# Changing a nanobody's loops against a DUF1904 protein

The target is a DUF1904 domain-containing protein from Sporomusaceae.

Target sequence: MPQFLIKGMKVKEIQNISTQLVNELEEIIGCPRDYFRIECVDSTLIKDGDIIAECPMVQVNWFDRGQDIQDKVAASLTENIKRAGYEQVEIFFIVLERNKYYENGRHL

Starting nanobody, numbered sequentially along the chain: QVQLAETGGGLVQPGGARTLSCAASESIRRFLIIGWYRQAPGKPRELVAEITAAGDTEYGDSLKGRFTISRDNAANTVNLQMNNLAPEDTALYYCNALDEPFPRFKNYWGQGTQVTVSS

All structures and binding outcomes here are a model's predictions, not laboratory measurements.

## 1. Positions 29, 105 and 106

The first variant changes the binder's arginine 29 to isoleucine in CDR1, and phenylalanine 105 to tryptophan and lysine 106 to arginine in CDR3. The old residues have no contacts to describe, since the starting nanobody cannot be placed reliably.

Predicted binding is stronger, and this becomes the reference, the design that new changes build on. Binder Ile29 rests against target Ile29 and Ile69, and its backbone hydrogen-bonds to target Arg65. Trp105 lies against target Phe63, Arg98 and Leu108, while Arg106 hydrogen-bonds to target Tyr35. Matching nonpolar surfaces plausibly helps, though no single change can be credited.

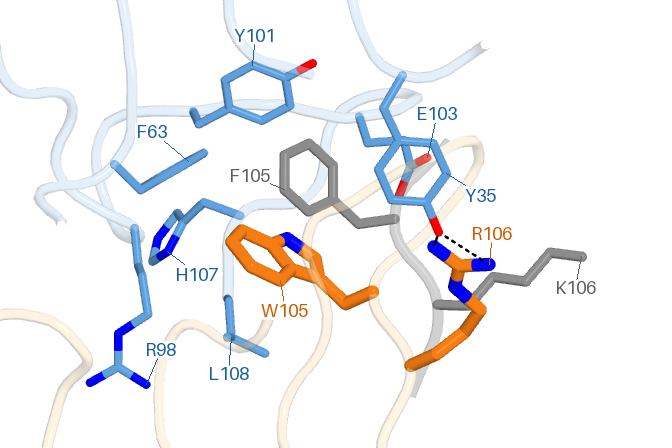
Phenylalanine 105 to tryptophan and lysine 106 to arginine near target Tyr35, Phe63, Arg98 and Leu108, with old side chains gray, new ones orange and target residues blue. Each close-up shows one of several predicted models, with close polar atoms joined by dashes; the text goes by what most predictions agree on, which may be fewer bonds.

## 2. Position 102

In CDR3, phenylalanine 102 changes to glutamate. The ring sits against target Asp34 and Tyr35.

Predicted affinity rises, making this the reference. Glu102 stays against Tyr35 and forms a salt bridge with target Arg37, while binder Asp99 also meets Tyr35. This partly charged patch probably suits a long polar side chain better than a nonpolar ring.

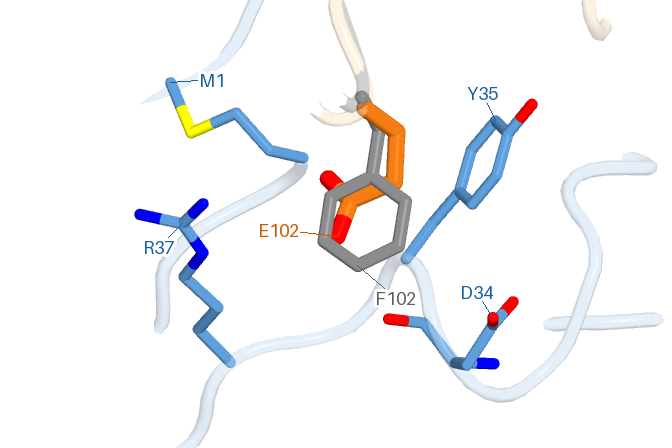
Phenylalanine 102 to glutamate, beside target Asp34, Tyr35 and Arg37.

## 3. Position 31

Phenylalanine 31, a CDR1 residue that only grazes target Arg65, changes to tryptophan.

The model finds this variant far less likely to bind, so the reference stays. Trp31 makes no lasting contact, and binder Ile29 and Arg30 both lose their hold on target Ile29. Phe31 may support the loop shape that positions these neighbors.

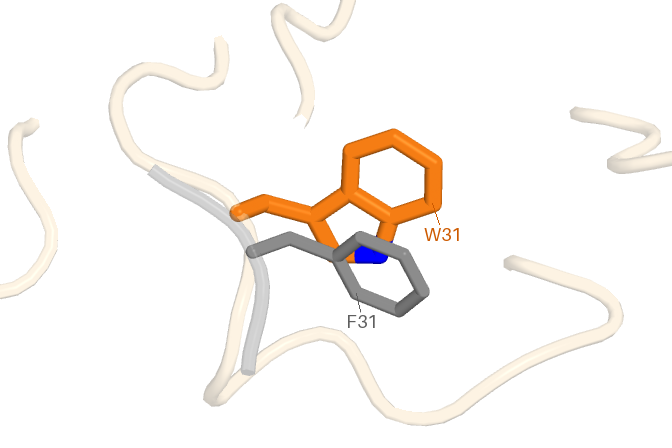
Phenylalanine 31 to tryptophan, with no target residue near enough to draw.

## 4. Positions 32 and 102

This variant changes leucine 32 to proline and glutamate 102 to arginine. Leu32 touches target Phe63, and Glu102 meets target Tyr35 and Arg37.

Predicted binding is about the same, and neither change is kept. Pro32 still touches Phe63. Arg102 stays on Tyr35 but trades the salt bridge for a hydrogen bond to target Asp34's backbone, while binder Glu50 and Glu58 pair with target Arg98. The bridge to Arg37 seems dispensable, at least when other contacts appear.

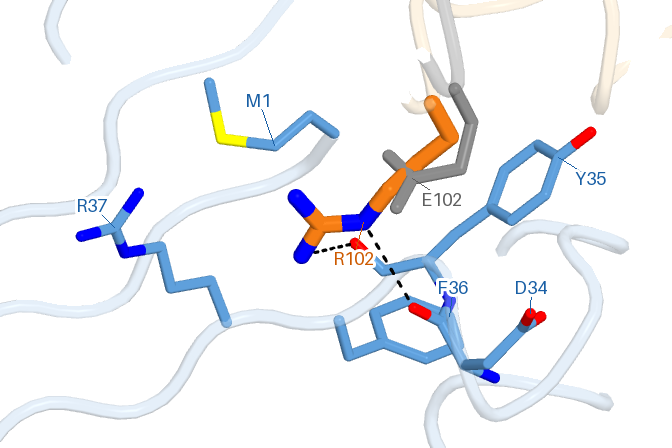
Glutamate 102 to arginine, near target Asp34, Tyr35 and Arg37.

## 5. Position 101

Proline 101 changes to leucine. In the reference, this CDR3 proline nestles against target Phe63 and Tyr101.

Predicted affinity falls sharply, and the model can no longer place the binder with confidence. Proline stays. Its compact ring stacks well on aromatics and restrains the backbone, and leucine probably cannot do both jobs.

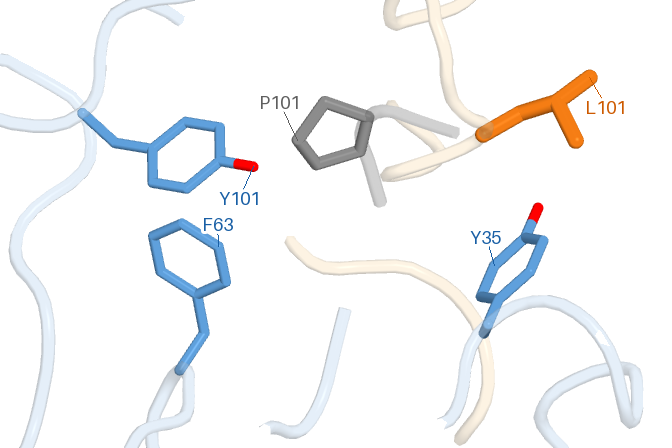
Proline 101 to leucine, among target Tyr35, Phe63 and Tyr101.

## 6. Positions 30 and 54

Here arginine 30 changes to leucine and alanine 54 to serine. Arg30 runs along target Gly30, Cys31 and Pro32, hydrogen-bonds to target Tyr35, and uses its backbone to bond with target Ile29 and Arg65. Ala54, in CDR2, touches target Asp64.

The pair is expected to hurt badly and is dropped. No reliable pose emerges. Losing arginine's reach and polar tip is the likelier cause, though the serine may contribute.

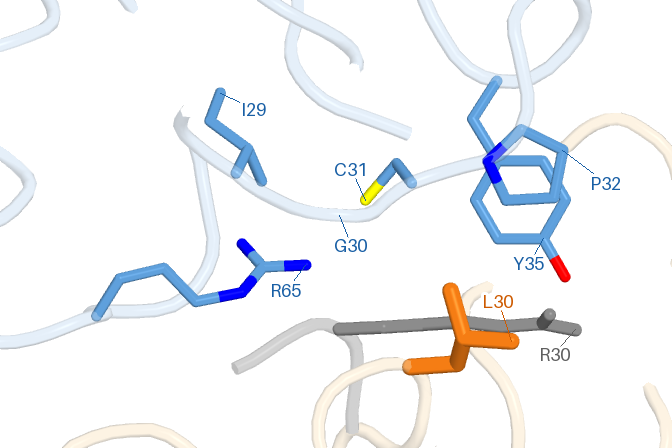
Arginine 30 to leucine, along target Ile29 to Pro32, Tyr35 and Arg65.

## 7. Position 104

Arginine 104 changes to asparagine, at a CDR3 position that just brushes target Glu103.

Predicted affinity holds roughly level, and the reference is unchanged. Asn104 touches Glu103 just as lightly, suggesting that the positive charge adds little despite the nearby acid.

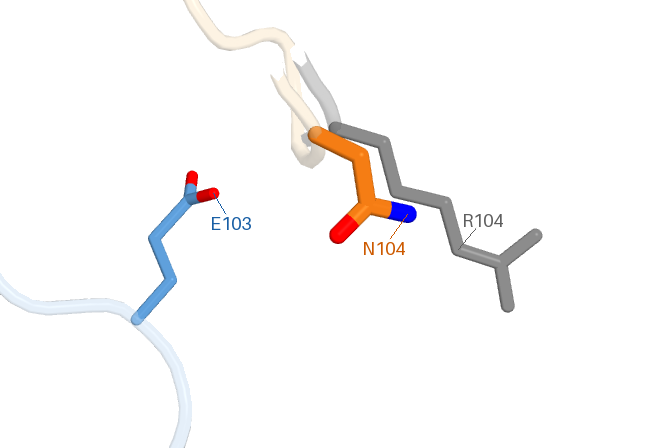
Arginine 104 to asparagine, next to target Glu103.

## 8. Positions 101 and 102

Proline 101 changes to phenylalanine and glutamate 102 to isoleucine. The proline contacts target Phe63 and Tyr101, and the glutamate target Tyr35 and Arg37.

Predicted binding is much weaker, with no trustworthy pose, and both changes are discarded. Losing the proline could be enough, as in variant 5, so isoleucine's own effect is unknown.

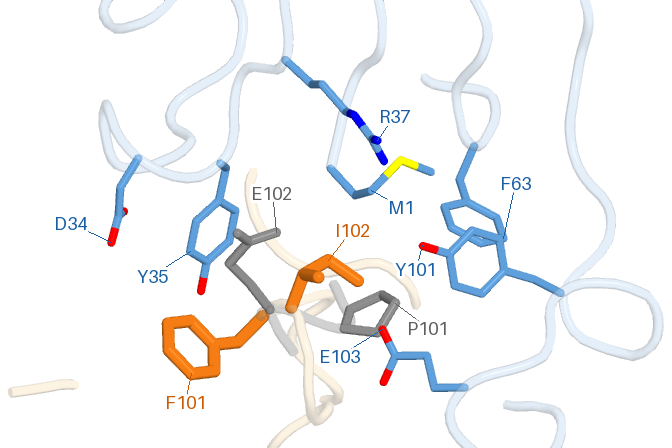
Proline 101 to phenylalanine and glutamate 102 to isoleucine, near target Tyr35, Arg37, Phe63 and Tyr101.

## 9. Position 27

In CDR1, serine 27 changes to tyrosine. The serine skims target Ile29 and Gly30.

By the model, this variant is far less likely to bind, and serine stays. The binder has no dependable placement. A large ring might crowd this edge of the site, but serine's faint contacts don't explain the loss.

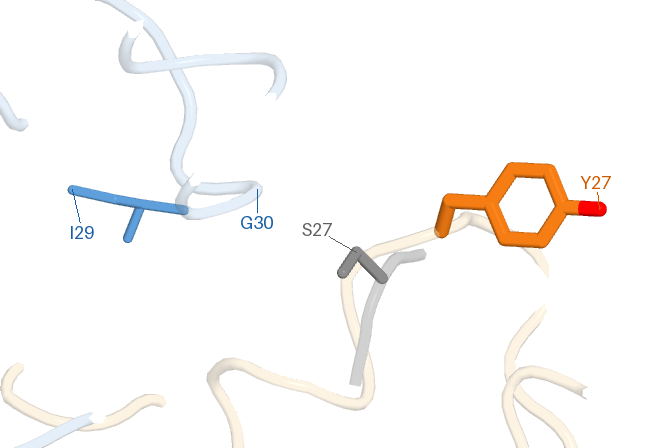
Serine 27 to tyrosine near target Ile29 and Gly30, with the variant laid onto the earlier design's pose.

## 10. Position 31

Phenylalanine 31, in light contact with target Arg65, now changes to arginine.

Predicted affinity drops steeply, the pose becomes uncertain, and the reference stands. Repulsion from Arg65 is possible, but uncharged tryptophan is also costly here. A role for Phe31 in shaping CDR1 fits both results.

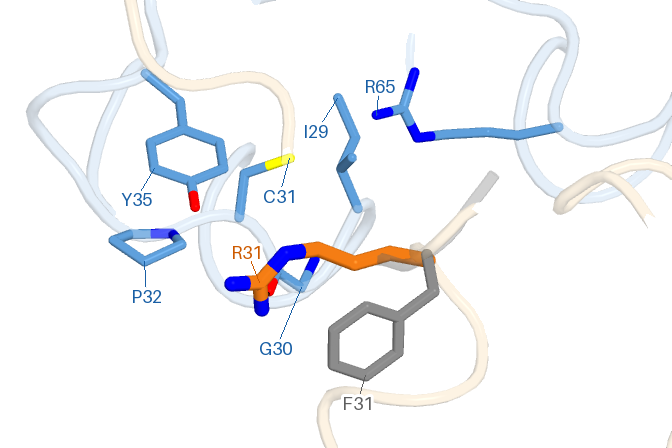
Phenylalanine 31 to arginine, near target Ile29 to Pro32, Tyr35 and Arg65.

## 11. Position 106

Arginine 106, which hydrogen-bonds to target Tyr35, changes to glycine.

This is expected to hurt a great deal, so arginine remains. Gly106 has no lasting contact. Although binder Pro101 gains target Leu108, binder Arg30 slips off target Ile29, Gly30 and Cys31. Removing the side chain may loosen CDR3 and shift how CDR1 sits.

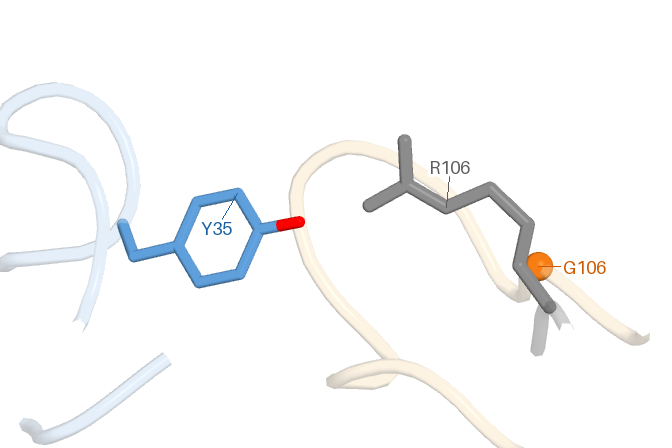
Arginine 106 to glycine, beside target Tyr35.

## 12. Positions 98, 100 and 101

This variant changes leucine 98 to proline, glutamate 100 to arginine and proline 101 to leucine. Leu98 grazes target Arg98, and Pro101 meets target Phe63 and Tyr101. Glu100 hydrogen-bonds to target Met1's backbone, leans on target Tyr35 and forms a salt bridge with target Arg65.

Predicted binding is far weaker, and nothing is kept. The model finds no convincing pose. Leu101 alone does this in variant 5, though a positive charge facing Arg65 could add to the damage.

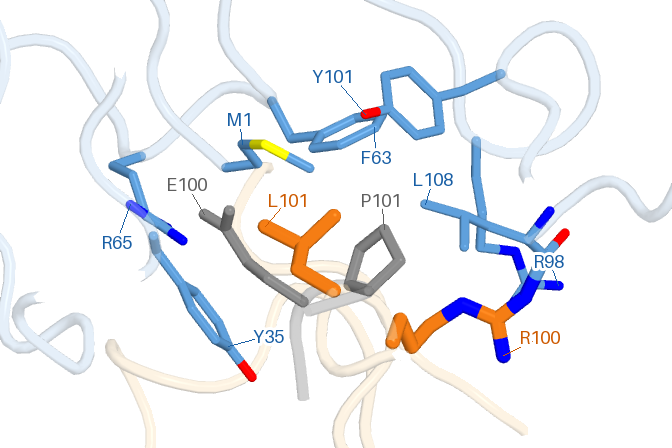
Glutamate 100 to arginine and proline 101 to leucine, near target Met1, Tyr35, Phe63, Arg65 and Tyr101.

## 13. Position 33

Isoleucine 33 changes to glycine. This CDR1 side chain presses against target Arg98.

The change is expected to help, and the variant becomes the reference. Gly33 hardly touches Arg98, but other binder residues now engage it: Leu32 through a backbone hydrogen bond, Glu50 through a salt bridge and Leu98 through packing. Isoleucine probably stands between the arginine and better partners.

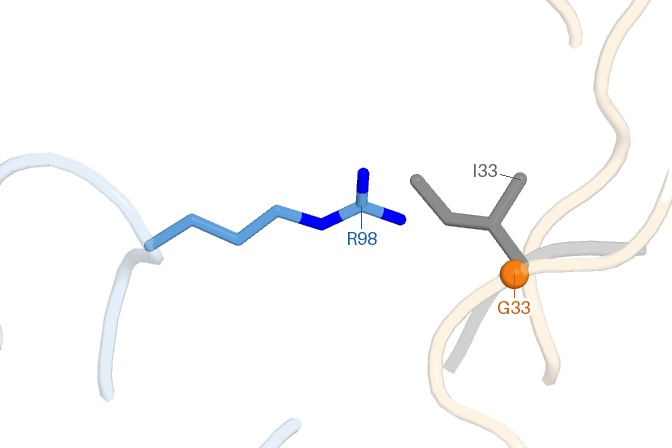
Isoleucine 33 to glycine, beside target Arg98.

## 14. Positions 29, 102 and 105

Isoleucine 29 changes to arginine, glutamate 102 to tryptophan and tryptophan 105 to phenylalanine. Binder Ile29 packs against target Ile29 and Ile69. Glu102 meets target Met1, Tyr35 and Arg37, and Trp105 covers target Phe63, Tyr101 and Leu108.

Predicted affinity falls, so the reference holds. Arg29 leaves the isoleucines and hydrogen-bonds to the backbone of target Glu27 and Ile28. Trp102 cannot form the salt bridge, and Phe105 gives up Phe63 while reaching target Tyr102 and His107. The new contacts apparently don't repay the lost ones, but the blame cannot be divided.

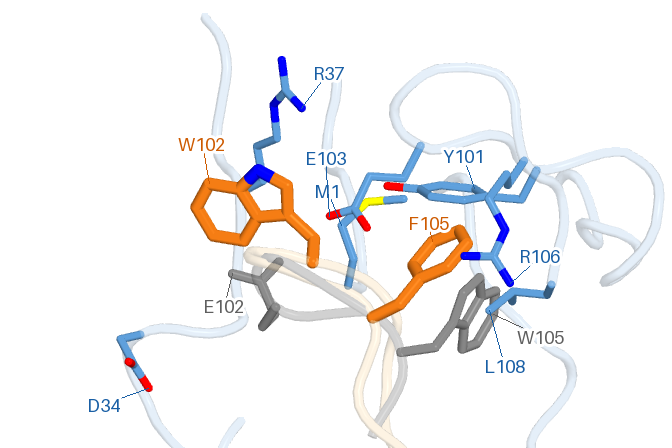
Tryptophan 105 to phenylalanine and glutamate 102 to tryptophan, near target Met1, Arg37, Tyr101 and Leu108.

## 15. Positions 31, 50 and 104

The changes are phenylalanine 31 to glycine, glutamate 50 to aspartate and arginine 104 to asparagine. Phe31 and Arg104 lightly touch target Arg65 and Glu103, respectively, while Glu50 pairs with target Arg98.

The model rates this variant much less likely to bind and cannot settle on a pose. It is set aside. Asn104 alone makes little difference in variant 7, so suspicion falls on losing Phe31 or shortening the acid that reaches Arg98.

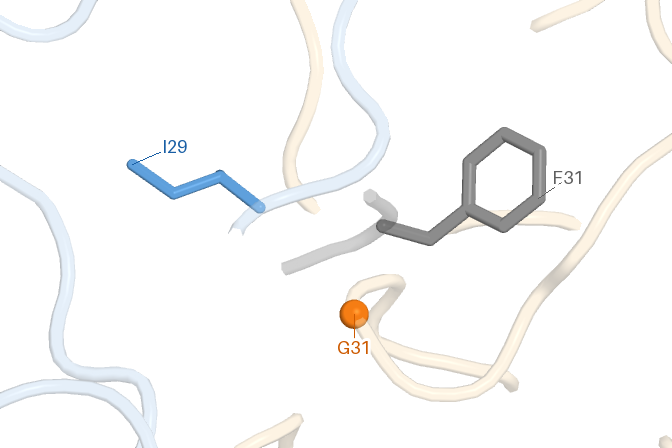
Phenylalanine 31 to glycine near target Ile29, with the variant laid onto the earlier design's pose.

## 16. Positions 58 and 104

Glutamate 58 changes to threonine and arginine 104 to serine. Glu58, in CDR2, has no consistent target contact, and Arg104 brushes target Glu103.

Predicted binding is stronger, and both changes enter the reference. Ser104 hydrogen-bonds to Glu103, and binder Glu100 and Pro101 gain target Pro2 and Met1, respectively. A small hydroxyl side chain may let CDR3 settle closer, though Thr58, also out of contact, could contribute indirectly.

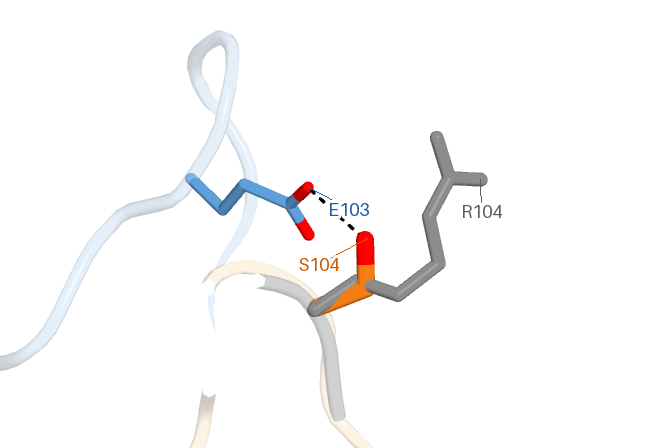
Arginine 104 to serine, next to target Glu103.

## 17. Position 98

Leucine 98, which now rests against target Arg98 and Leu108, changes to phenylalanine.

Predicted affinity falls a long way, and leucine stays. Phe98 holds no stable contact, and binder Pro101 loses target Met1. The rigid ring may fit poorly at the base of CDR3 and displace the loop.

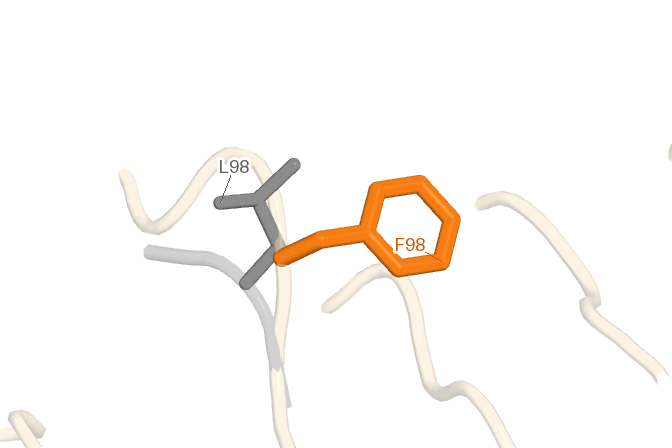
Leucine 98 to phenylalanine, with the old binder laid onto the new pose and no target residue near enough to draw.

## 18. Positions 98, 99 and 100

Leucine 98 changes to isoleucine, aspartate 99 to tryptophan and glutamate 100 to arginine. Leu98 contacts target Arg98 and Leu108, Asp99 hydrogen-bonds to target Tyr35, and Glu100 meets target Met1, Pro2, Tyr35 and Arg65.

Together they are expected to hurt severely, and the reference is retained. No credible pose remains. Replacing both acids with bulky residues probably breaks the polar network around Tyr35 and Arg65, though isoleucine may also matter.

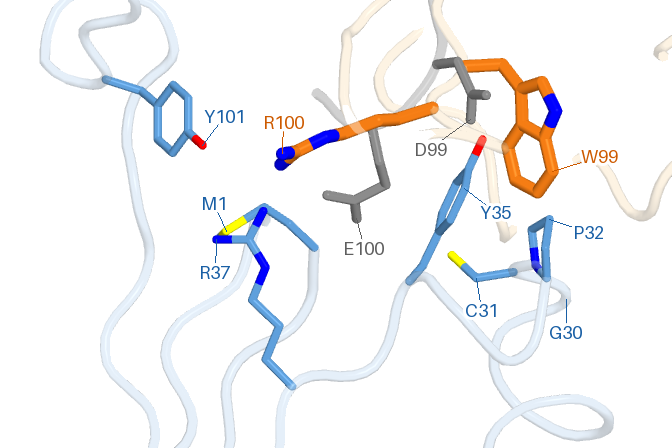
Glutamate 100 to arginine and aspartate 99 to tryptophan near target Met1, Tyr35 and Arg37, with the variant laid onto the earlier design's pose.

## The best design

Variant 16 is best overall, with a confidently modelled interface and far stronger predicted binding than the start. It carries Ile29, Gly33, Thr58, Glu102, Ser104, Trp105 and Arg106.

Final sequence: QVQLAETGGGLVQPGGARTLSCAASESIIRFLGIGWYRQAPGKPRELVAEITAAGDTTYGDSLKGRFTISRDNAANTVNLQMNNLAPEDTALYYCNALDEPEPSWRNYWGQGTQVTVSS

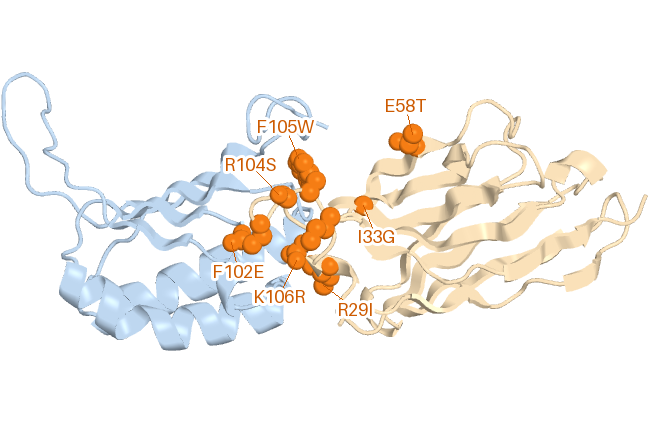
The final complex, with the target pale blue, the binder pale orange and side chains that differ from the start as orange spheres.

## What this target wants

In CDR1, the predictions favor nonpolar Ile29 against target Ile29 and Ile69, and long, polar Arg30 along target Gly30 to Pro32 and Tyr35. Glycine at 33 appears to leave room for target Arg98 to meet binder Leu32, Glu50 and Leu98.

In CDR3, they favor acids at 99 and 100 facing target Tyr35 and Arg65, with Pro101 and Trp105 against target Phe63 and Tyr101. Position 102 seems to suit a long polar residue, such as glutamate beside target Arg37, and 104 a small hydrogen-bonding one beside target Glu103. Several of these preferences rest on changes made together.

The predictions argue against replacing Pro101, placing large rings at 27 or 98, and probably reversing the charge at 100. They also favor keeping Phe31 and Arg106, although neither is a prominent contact in the final complex: both may hold the loops where the target needs them.